The target is the cyanophage baseplate Pam3 plug gp18 domain-containing protein from Hyphomicrobiales.

Target sequence: MSSYEIPIIDVPYQRLKTFLNGVDVALSLNWNDWLGRWSLDVEIDDETRVAGLRLVPGTDLVAGFNLGIGRLVLVDWAGRGGNPGRADLPSGTFRLISMA

Starting antibody Fv, numbered sequentially along each chain: VH: QVQLVQSGAEVKKPGASVKVSCKASGYTFTKYDMHWVRQAPGQGLEWMGRIFVVSGIPKYAPRLQDRVTMTRDTSTSTVYMELSSLRSEDTAVYYCARGGGPIKPSLDVWGQGTTVTVSS VL: DVVMTQSPLSLPVTLGQPASISCKSSQSLVQLFIFFSLNWFQQRPGQSPRRLIYKISNRDSGVPDRFSGSGSGTDFTLKISRVEAEDVGVYYCMQDLVYTLTFGQGTRLEIK

Predicted starting complex, target first:
Amino acid sequence: MSSYEIPIIDVPYQRLKTFLNGVDVALSLNWNDWLGRWSLDVEIDDETRVAGLRLVPGTDLVAGFNLGIGRLVLVDWAGRGGNPGRADLPSGTFRLISMA
Amino acid sequence: QVQLVQSGAEVKKPGASVKVSCKASGYTFTKYDMHWVRQAPGQGLEWMGRIFVVSGIPKYAPRLQDRVTMTRDTSTSTVYMELSSLRSEDTAVYYCARGGGPIKPSLDVWGQGTTVTVSS
Amino acid sequence: DVVMTQSPLSLPVTLGQPASISCKSSQSLVQLFIFFSLNWFQQRPGQSPRRLIYKISNRDSGVPDRFSGSGSGTDFTLKISRVEAEDVGVYYCMQDLVYTLTFGQGTRLEIK
């Protein structure tokens, strides 16, 4: 099985580097306090390829962008329902899963 | 033959720090996270935290967050737990235990335990 | 934190008789049928803990079939159909619903 979990630290903005499906990427996760939402930016080769993706559970967040990085799925791990709040990613209530 | 081998027993004074190691063998180190669980004499199990081996990101028990640091060295397949500002109530056996991936449940393999005694 | 509450905390049992240990969680551990976050551990005297049951009811390799787990939602049970002398020890439930794991207080099983 070629999937793994990308844990999120408890800060409103973070940029992390990782390998997704053999590709070097940088993921930026942003909490918008006004809108009450997490968003995701994806960089490849230090260039932003996709920005402002809303983190919602149940679908491949990067589907249709043809980035070659496999699938990124937000999973409602605890079955809480709704979309992730500020603490829900750092706590693991919702989890970001990379799949090939 | 999955195996977790921990460093030896430690005796410490209050206010000191202790660093316990846990060396993994018999499996692909980067496919699992690692947890630390302690047990004071005559008491139950207390989860201290976990470290995601791939990223190096730890998640700590809130009660210990200010005093615990977990790290890993992928070249030696070893995780470390450091507990600072030691108190007598930190006297315990400290276990490392292997976590799982997204589908596999945690704590399937345990180390032998490391006794840490904090005394004045 | 998800609070795990075990009962009883002390369980004297006659050899060959059944034993039952209860574990209750402060939050549901069973969601969408694909995420089962309840596990059982055994700690024999002087030994490291050993996982017995994962995902509510799945026995680990080498665990005798006299051990069984069941439950749903917030209520879970570990049963031993016929207690043997080697079963002496402390039993813990544990949740892995969120990144912060928590154990129950433990149930000490003793032969009376």
């Amino acid at each position: 099985m070629s999937s793994y979990e990308i844990p999120i630290i408890d800060v409103p903005y973070q940029r992390l580097k990782t390998f997704l499906n053999g590709v070097d990427v940088a993921l930026s996760l942003n909490w918008n306090d006004w809108l009450g939402r997490w968003s995701l930016d994806v960089e490849i080769d230090d260039e932003t390829r996709v920005a402002g993706l809303r983190l919602v559970p149940g679908t491949d967040l990067v589907a249709g962008f043809n980035l070659g990085i496999g699938r990124l799925v937000l999973v409602d791990w605890a079955g809480r329902g709704g979309n992730p709040g500020r603490a829900d990613l750092p706590s693991g209530t919702f989890r970001l899963i990379s799949m090939a | 033959q999955v195996q977790l081998v921990q460093s030896g027993a430690e005796v410490k004074k209050p206010g000191a720090s202790v660093k316990v190691s846990c060396k993994a063998s018999g499996y692909t180190f980067t496919k699992y996270d690692m947890h630390w669980v302690r047990q004071a004499p005559g008491q139950g199990l207390e989860w201290m935290g976990r470290i995601f081996v791939v990223s190096g990101i730890p998640k700590y028990a809130p009660r210990l967050q200010d005093r615990v640091t977990m790290t890993r060295d992928t070249s030696t397949s070893t995780v470390y737990m450091e507990l600072s500002s030691l108190r007598s109530e930190d006297t315990a056996v400290y276990y490392c235990a292997r976590g799982g991936g997204p589908i596999k449940p945690s704590l399937d393999v345990w180390g032998q335990g490391t006794t840490v005694t904090v005394s004045s | 934190d998800v609070v795990m509450t075990q009962s009883p905390l002390s369980l004297p049992v006659t050899l060959g008789q059944p034993a039952s240990i209860s574990c209750k969680s402060s939050q549901s551990l069973v969601q969408l049928f694909i995420f089962f976050s309840l596990n059982w551990f055994q700690q024999r005297p002087g030994q490291s803990p050993r996982r017995l049951i994962y995902k509510i009811s799945n026995r680990d390799s080498g665990v005798p079939d006299r051990f069984s787990g069941s439950g749903s939602g917030t209520d879970f049970t570990l049963k031993i159909s016929r207690v043997e002398a080697e079963d002496v020890g402390v039993y813990y439930c544990m949740q892995d619903l969120v990144y912060t794991l928590t154990f129950g207080q433990g149930t000490r099983l003793e032969i009376k």

All structures and all effects on binding described here are computed, not measured.

## Round 1: heavy-chain I57P

Heavy-chain I57P, in CDR-H2, is predicted to diminish binding, so the starting design remains the parent. The isoleucine rests against target P7, whereas the proline variant cannot be placed reliably on the target. Proline has less reach and restricts the backbone, either of which could disturb this contact.

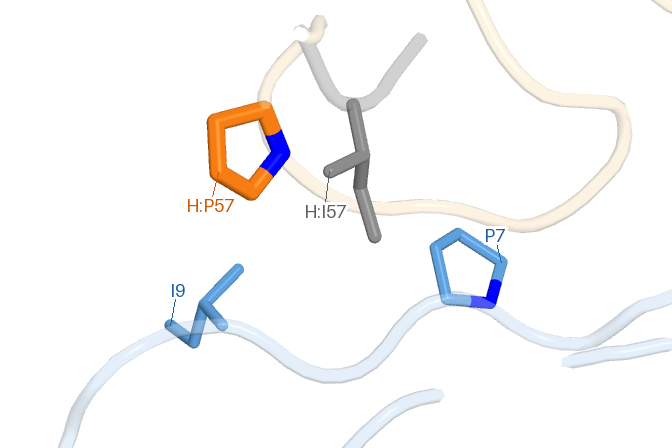
Heavy-chain I57P near target P7 and I9, with the old side chain in gray, the new one in orange and target residues in blue. Only one of the repeated predictions is pictured each time, with dashes for its possible hydrogen bonds; some don't hold up in repeat predictions, and the text doesn't count them.

## Round 2: light-chain F36A

Light-chain F36A, in CDR-L1, scores far above the parent and is carried forward. The phenylalanine has no stable contact with the target. The alanine packs against target W77 and forms a backbone-to-backbone hydrogen bond with it, while light-chain D96 gains a backbone hydrogen bond to the same residue. Removing the bulky ring probably lets the loop approach closely enough for the main chains to pair.

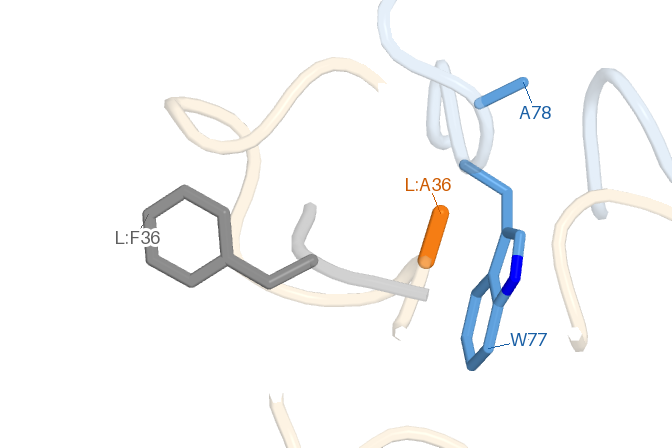
Light-chain F36A beside target W77 and A78, with the old binder laid onto the new pose.

## Round 3: light-chain Y99H

With light-chain Y99H, in CDR-L3, predicted affinity is much lower, and the parent stays. The tyrosine hydrogen-bonds to target E5, packs against E5, P90, S91, G92 and R95, and pairs its backbone with that of S91. The variant has no dependable pose. Histidine is aromatic but shorter, and probably cannot cover this patch while also reaching E5.

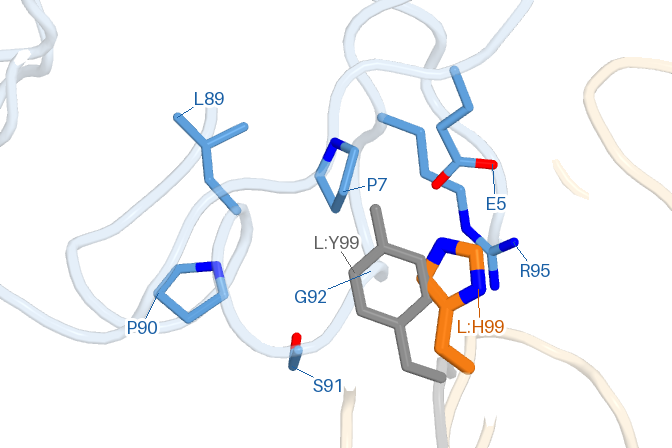
Light-chain Y99H overlaid on the parent's pose, among target E5, P90, S91, G92 and R95.

## Round 4: light-chain F33Q

Light-chain F33Q, in CDR-L1, leaves predicted binding about the same and is not kept. Neither side chain holds a lasting contact with the target, which may be why exchanging an aromatic ring for a polar amide matters so little.

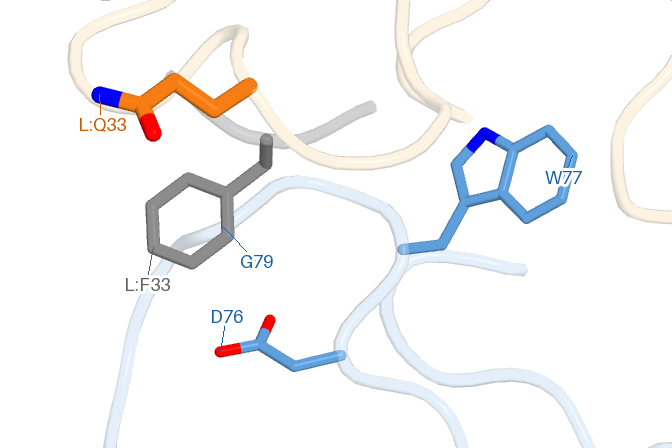
Light-chain F33Q with target D76, W77 and G79.

## Round 5: light-chain F35W

Light-chain F35W, also in CDR-L1, scores about level with the parent, which is retained. Both rings lie against target V75 and W77. This hydrophobic patch seems to accommodate the larger indole without offering it any new partner.

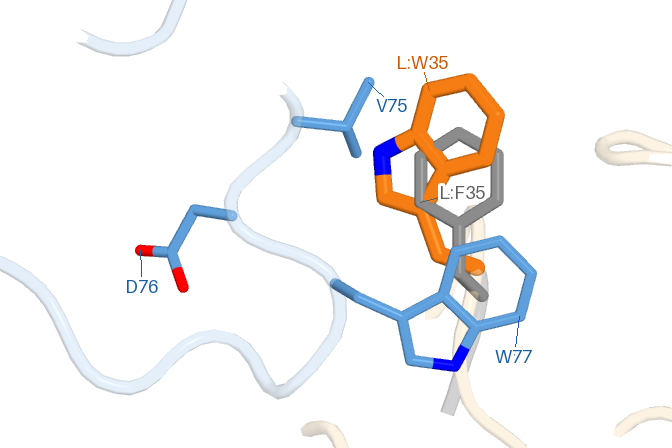
Light-chain F35W next to target V75, D76 and W77.

## Round 6: light-chain Y99E

Light-chain Y99E is strongly disfavored by the calculation and is dropped. No reliable complex emerges. Glutamate lacks the ring that lies along target P90, S91 and G92. It could in principle pair with target R95, but it would also bring a negative charge near target E5, the tyrosine's hydrogen-bond partner.

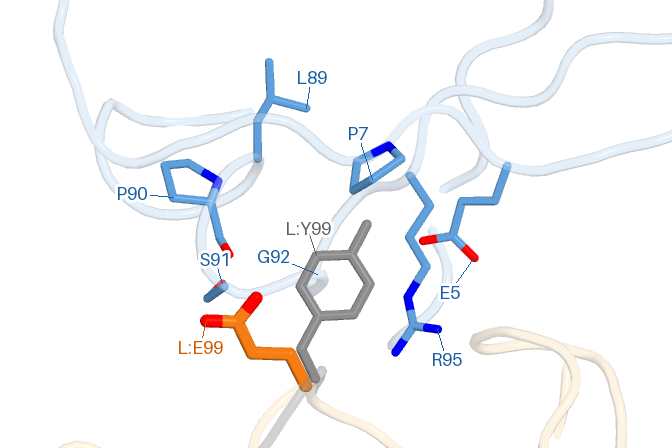
Light-chain Y99E laid onto the parent's pose, with target E5, P90, S91, G92 and R95.

## Round 7: light-chain F33L and Y99Q

Light-chain F33L and Y99Q together are expected to hurt binding greatly, and neither is kept. The variant's placement is too uncertain to assign contacts. Y99Q is the likelier cause, since position 33 has no stable contact and tolerates glutamine, while both earlier replacements of Y99 score poorly. This round does not separate the two, however.

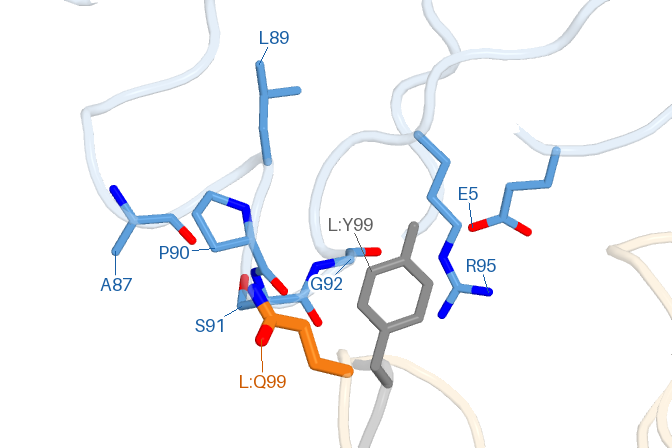
Light-chain Y99Q superposed on the parent's pose, near target E5, P90, S91 and R95.

## Round 8: heavy-chain I103L

Heavy-chain I103L, in CDR-H3, is predicted to boost binding, and the variant becomes the parent. The isoleucine has no persistent contact in the outgoing parent. Leucine packs against target I97, while neighboring heavy-chain P102 gives up its own contact with that residue. The two side chains are equal in size, so the gain plausibly comes from shape: leucine branches farther from the backbone and may meet I97 more easily.

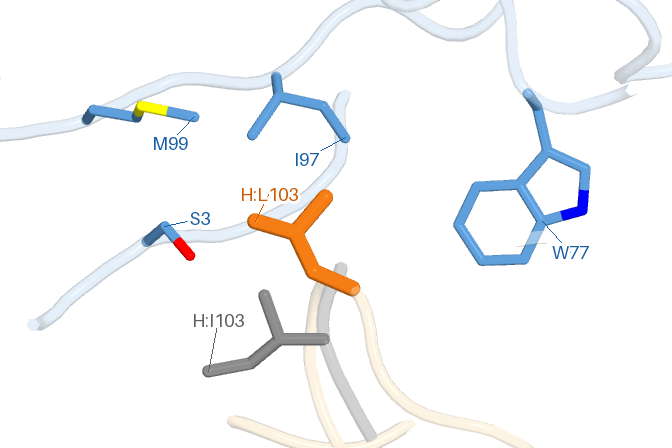
Heavy-chain I103L with target S3, W77, I97 and M99.

## Round 9: heavy-chain L103F and light-chain F35D

Combining heavy-chain L103F with light-chain F35D gives lower predicted affinity, so the parent stands. Heavy-chain F103 lies against target W77 instead of I97, and light-chain D35 loses the packing on target V75 and W77. Light-chain A36 also loses its packing on W77, and light-chain D96 its hydrogen bond there.

New contacts from light-chain Q31 to target G79 and from light-chain L97 to target R95 do not make up the difference. A carboxylate is a poor match for a hydrophobic patch, but either substitution could contribute to the decline.

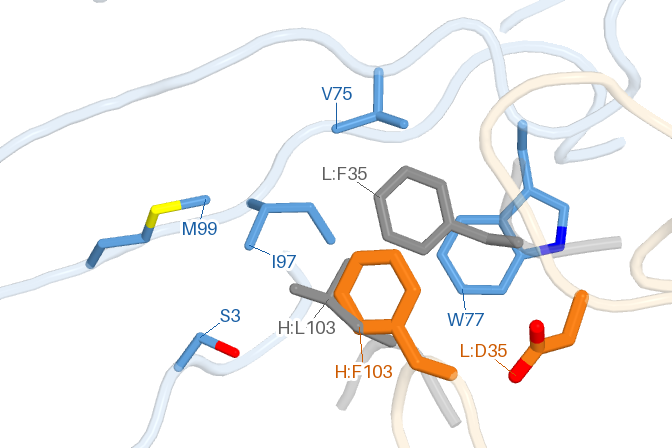
Heavy-chain L103F and light-chain F35D around target V75, W77 and I97.

## Round 10: heavy-chain F52H

Heavy-chain F52H, in CDR-H2, scores far below the parent and is set aside. The phenylalanine packs against target E5 and P7, and with histidine the model finds no trustworthy binding position. Proline rings sit well against aromatic faces, and the smaller, more polar imidazole may be a poorer partner for P7.

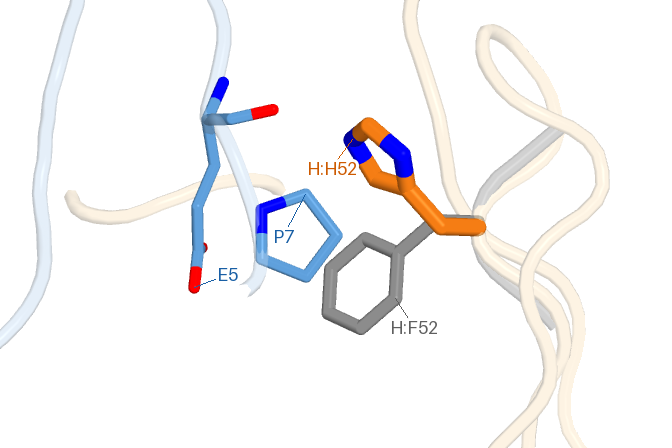
Heavy-chain F52H placed on the parent's pose, beside target E5 and P7.

## Round 11: heavy-chain P102L and light-chain A36S

Heavy-chain P102L, in CDR-H3, together with light-chain A36S is disfavored by the calculation, and the parent is unchanged. The proline touches target S3 and Y4, while leucine touches S3, W77 and I97. The serine loses both the packing and the backbone hydrogen bond that alanine makes with target W77, and the bond from light-chain D96 to W77 goes too.

Light-chain Q31 gains packing on target A78, and light-chain L97 a backbone hydrogen bond to target R95. The light chain's looser hold on W77 may outweigh these gains, although neither substitution is tested alone.

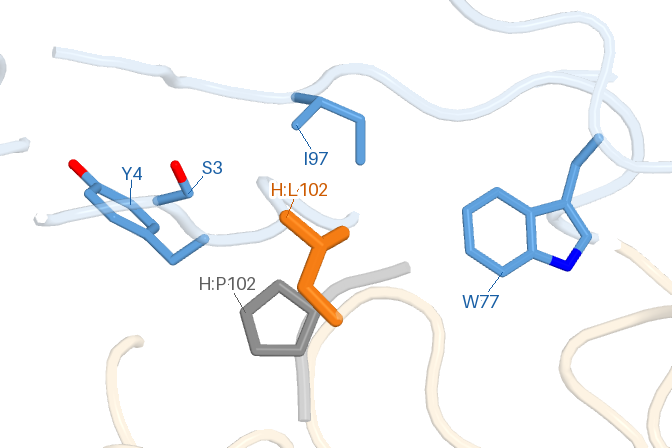
Heavy-chain P102L with target S3, Y4, W77 and I97.

## Round 12: light-chain V98T

Light-chain V98T, in CDR-L3, is expected to hurt binding and is not adopted. Valine only grazes target S91, G92, T93 and R95, and threonine only R95. Elsewhere, light-chain F35 loses target V75, light-chain A36 loses its packing on target W77, and light-chain D96 loses its bond to W77.

In exchange, heavy-chain P102 reaches target E5 and I97, and light-chain L97 gains a backbone hydrogen bond to target W77. The slight local contacts do not explain the result, but the added hydroxyl may shift the loop and its neighbors.

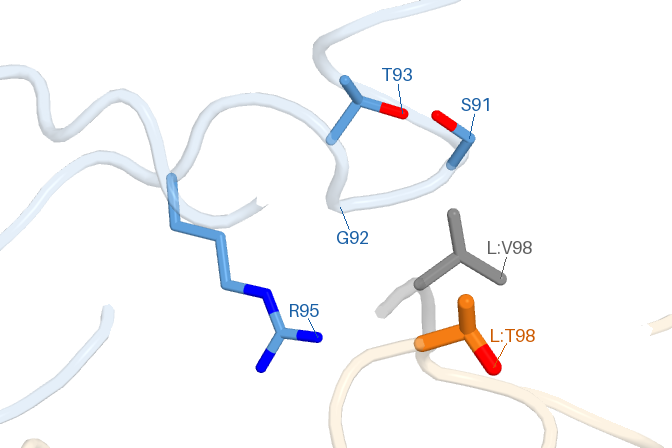
Light-chain V98T near target S91, G92, T93 and R95.

## Round 13: heavy-chain R50E and P102Y

Heavy-chain R50E, in CDR-H2, and heavy-chain P102Y are jointly predicted to diminish binding sharply, and both are discarded. R50 lies close to the like-charged target R95, so reversing its charge looks attractive, yet the variant cannot be docked with confidence. Tyrosine may be too large for the proline's place by target S3 and Y4, or R50 may support the antibody's own loops. The two effects cannot be told apart here.

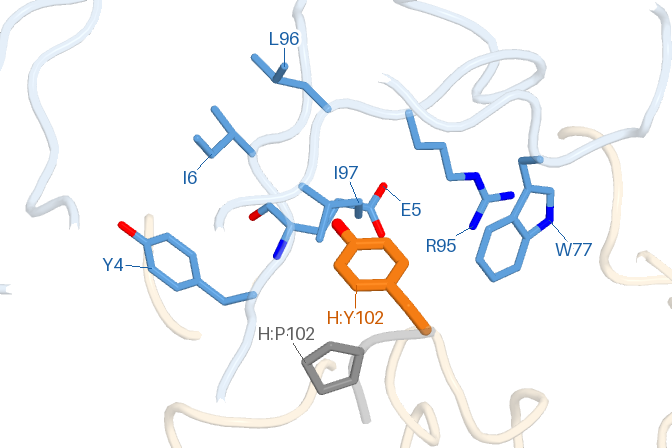
Heavy-chain P102Y overlaid on the parent's pose, with target Y4, E5, W77, R95 and I97.

## Round 14: heavy-chain S55L and P102V

Heavy-chain S55L, in CDR-H2, and heavy-chain P102V are together favored by the calculation, and both enter the parent. Where serine only brushes target P7, leucine packs against target I6. Valine keeps the proline's contacts with target S3 and Y4 and adds I97. Heavy-chain L103 gains target W77, while heavy-chain I57 loses target I9.

Broader hydrophobic packing is a reasonable explanation, with the credit belonging to the pair.

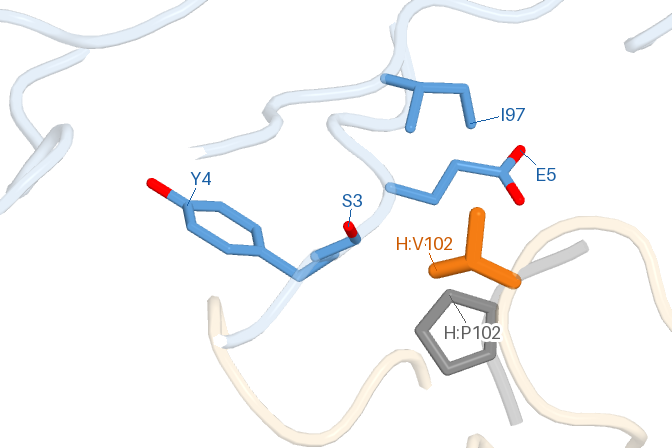
Heavy-chain P102V among target S3, Y4, E5 and I97.

## Round 15: light-chain F35W and Y99E

With light-chain F35W and Y99E, predicted affinity is far lower, and the parent is kept. The variant has no credible pose to compare with the parent's. On an earlier parent, F35W alone is neutral and Y99E alone is strongly disfavored, which points to replacement of the tyrosine as the cause.

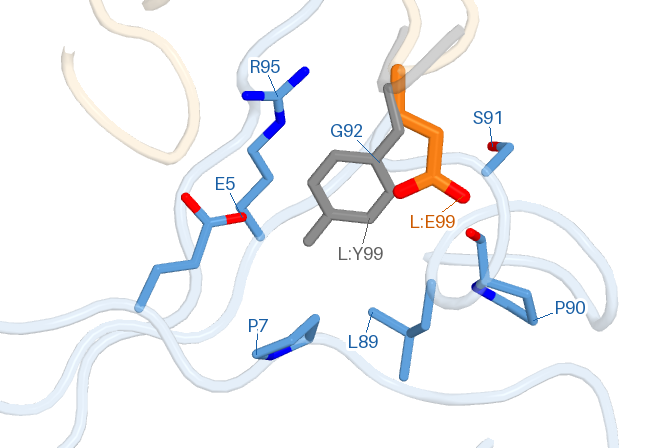
Light-chain Y99E set onto the parent's pose, beside target E5, P90, S91, G92 and R95.

## Round 16: heavy-chain K59L and light-chain Y99L

Heavy-chain K59L, in CDR-H2, paired with light-chain Y99L scores far below the parent and is not carried forward. The modelled complex is unreliable. The lysine donates hydrogen bonds to the backbone of target I8 and P90, and the tyrosine bonds to target E5. A leucine side chain can do neither job, but the separate cost of K59L remains unknown.

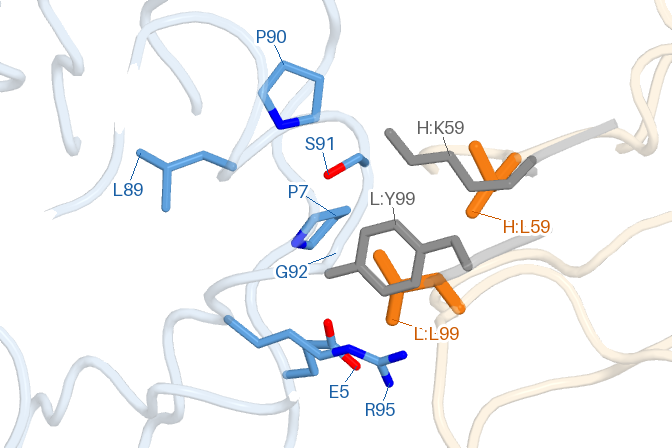
Light-chain Y99L and heavy-chain K59L with target E5, P7, P90, S91 and R95.

## Round 17: light-chain F35I

Light-chain F35I is predicted to diminish binding, so phenylalanine stays. Isoleucine keeps the contact with target W77 but loses V75, and light-chain A36 loses its backbone hydrogen bond with W77. Light-chain Q31 picks up target A78 and G79 without restoring the score. Since tryptophan is tolerated here, a broad aromatic face seems to be what spans V75 and W77.

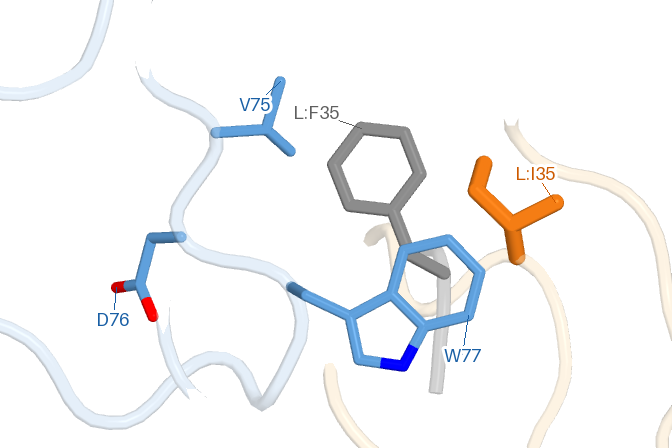
Light-chain F35I beside target V75, D76 and W77.

## The resulting design

The best design is the round 14 variant, carrying light-chain F36A and heavy-chain S55L, P102V and I103L. It scores far above the starting design, and its interface is predicted with confidence.

Final sequences: VH: QVQLVQSGAEVKKPGASVKVSCKASGYTFTKYDMHWVRQAPGQGLEWMGRIFVVLGIPKYAPRLQDRVTMTRDTSTSTVYMELSSLRSEDTAVYYCARGGGVLKPSLDVWGQGTTVTVSS VL: DVVMTQSPLSLPVTLGQPASISCKSSQSLVQLFIFASLNWFQQRPGQSPRRLIYKISNRDSGVPDRFSGSGSGTDFTLKISRVEAEDVGVYYCMQDLVYTLTFGQGTRLEIK

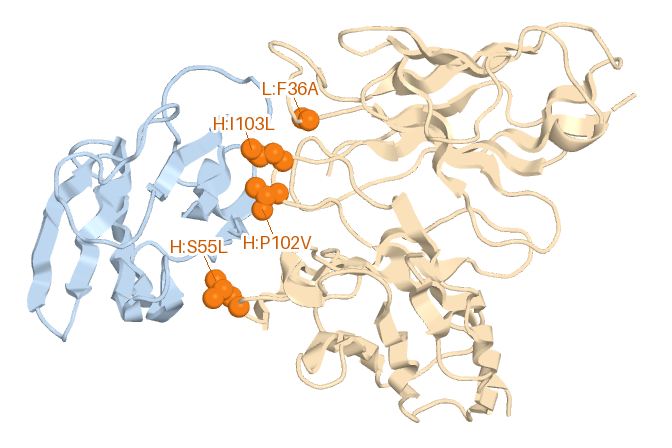
The whole final complex, with the target in pale blue, the binder in pale orange and side chains that differ from the start as orange spheres.

## What the predictions favor

At target E5, the P90 to G92 stretch and R95, the predictions favor tyrosine at light-chain 99, which supplies both a ring and a hydrogen bond. Every variant with histidine, glutamate, glutamine or leucine there scores far lower, though the last two come with a second substitution. Around target P7, they favor the nonpolar heavy-chain F52 and I57 over histidine and proline respectively. Heavy-chain K59 bonds to the target backbone nearby and is reasonable to keep, although it is never varied alone.

Around target V75 and W77, the calculation prefers an aromatic ring at light-chain 35 and a small alanine at light-chain 36, whose backbone pairs with W77. Toward target I97 it prefers leucine at heavy-chain 103. Heavy-chain L55 and V102, favored as a pair, add aliphatic packing on target I6 and I97.

Substitutions to avoid are those that remove the aromatic contacts or loosen the light chain's hold on target W77, as even the conservative light-chain V98T does in the model. Light-chain 33, which has no stable contact, appears freer to vary.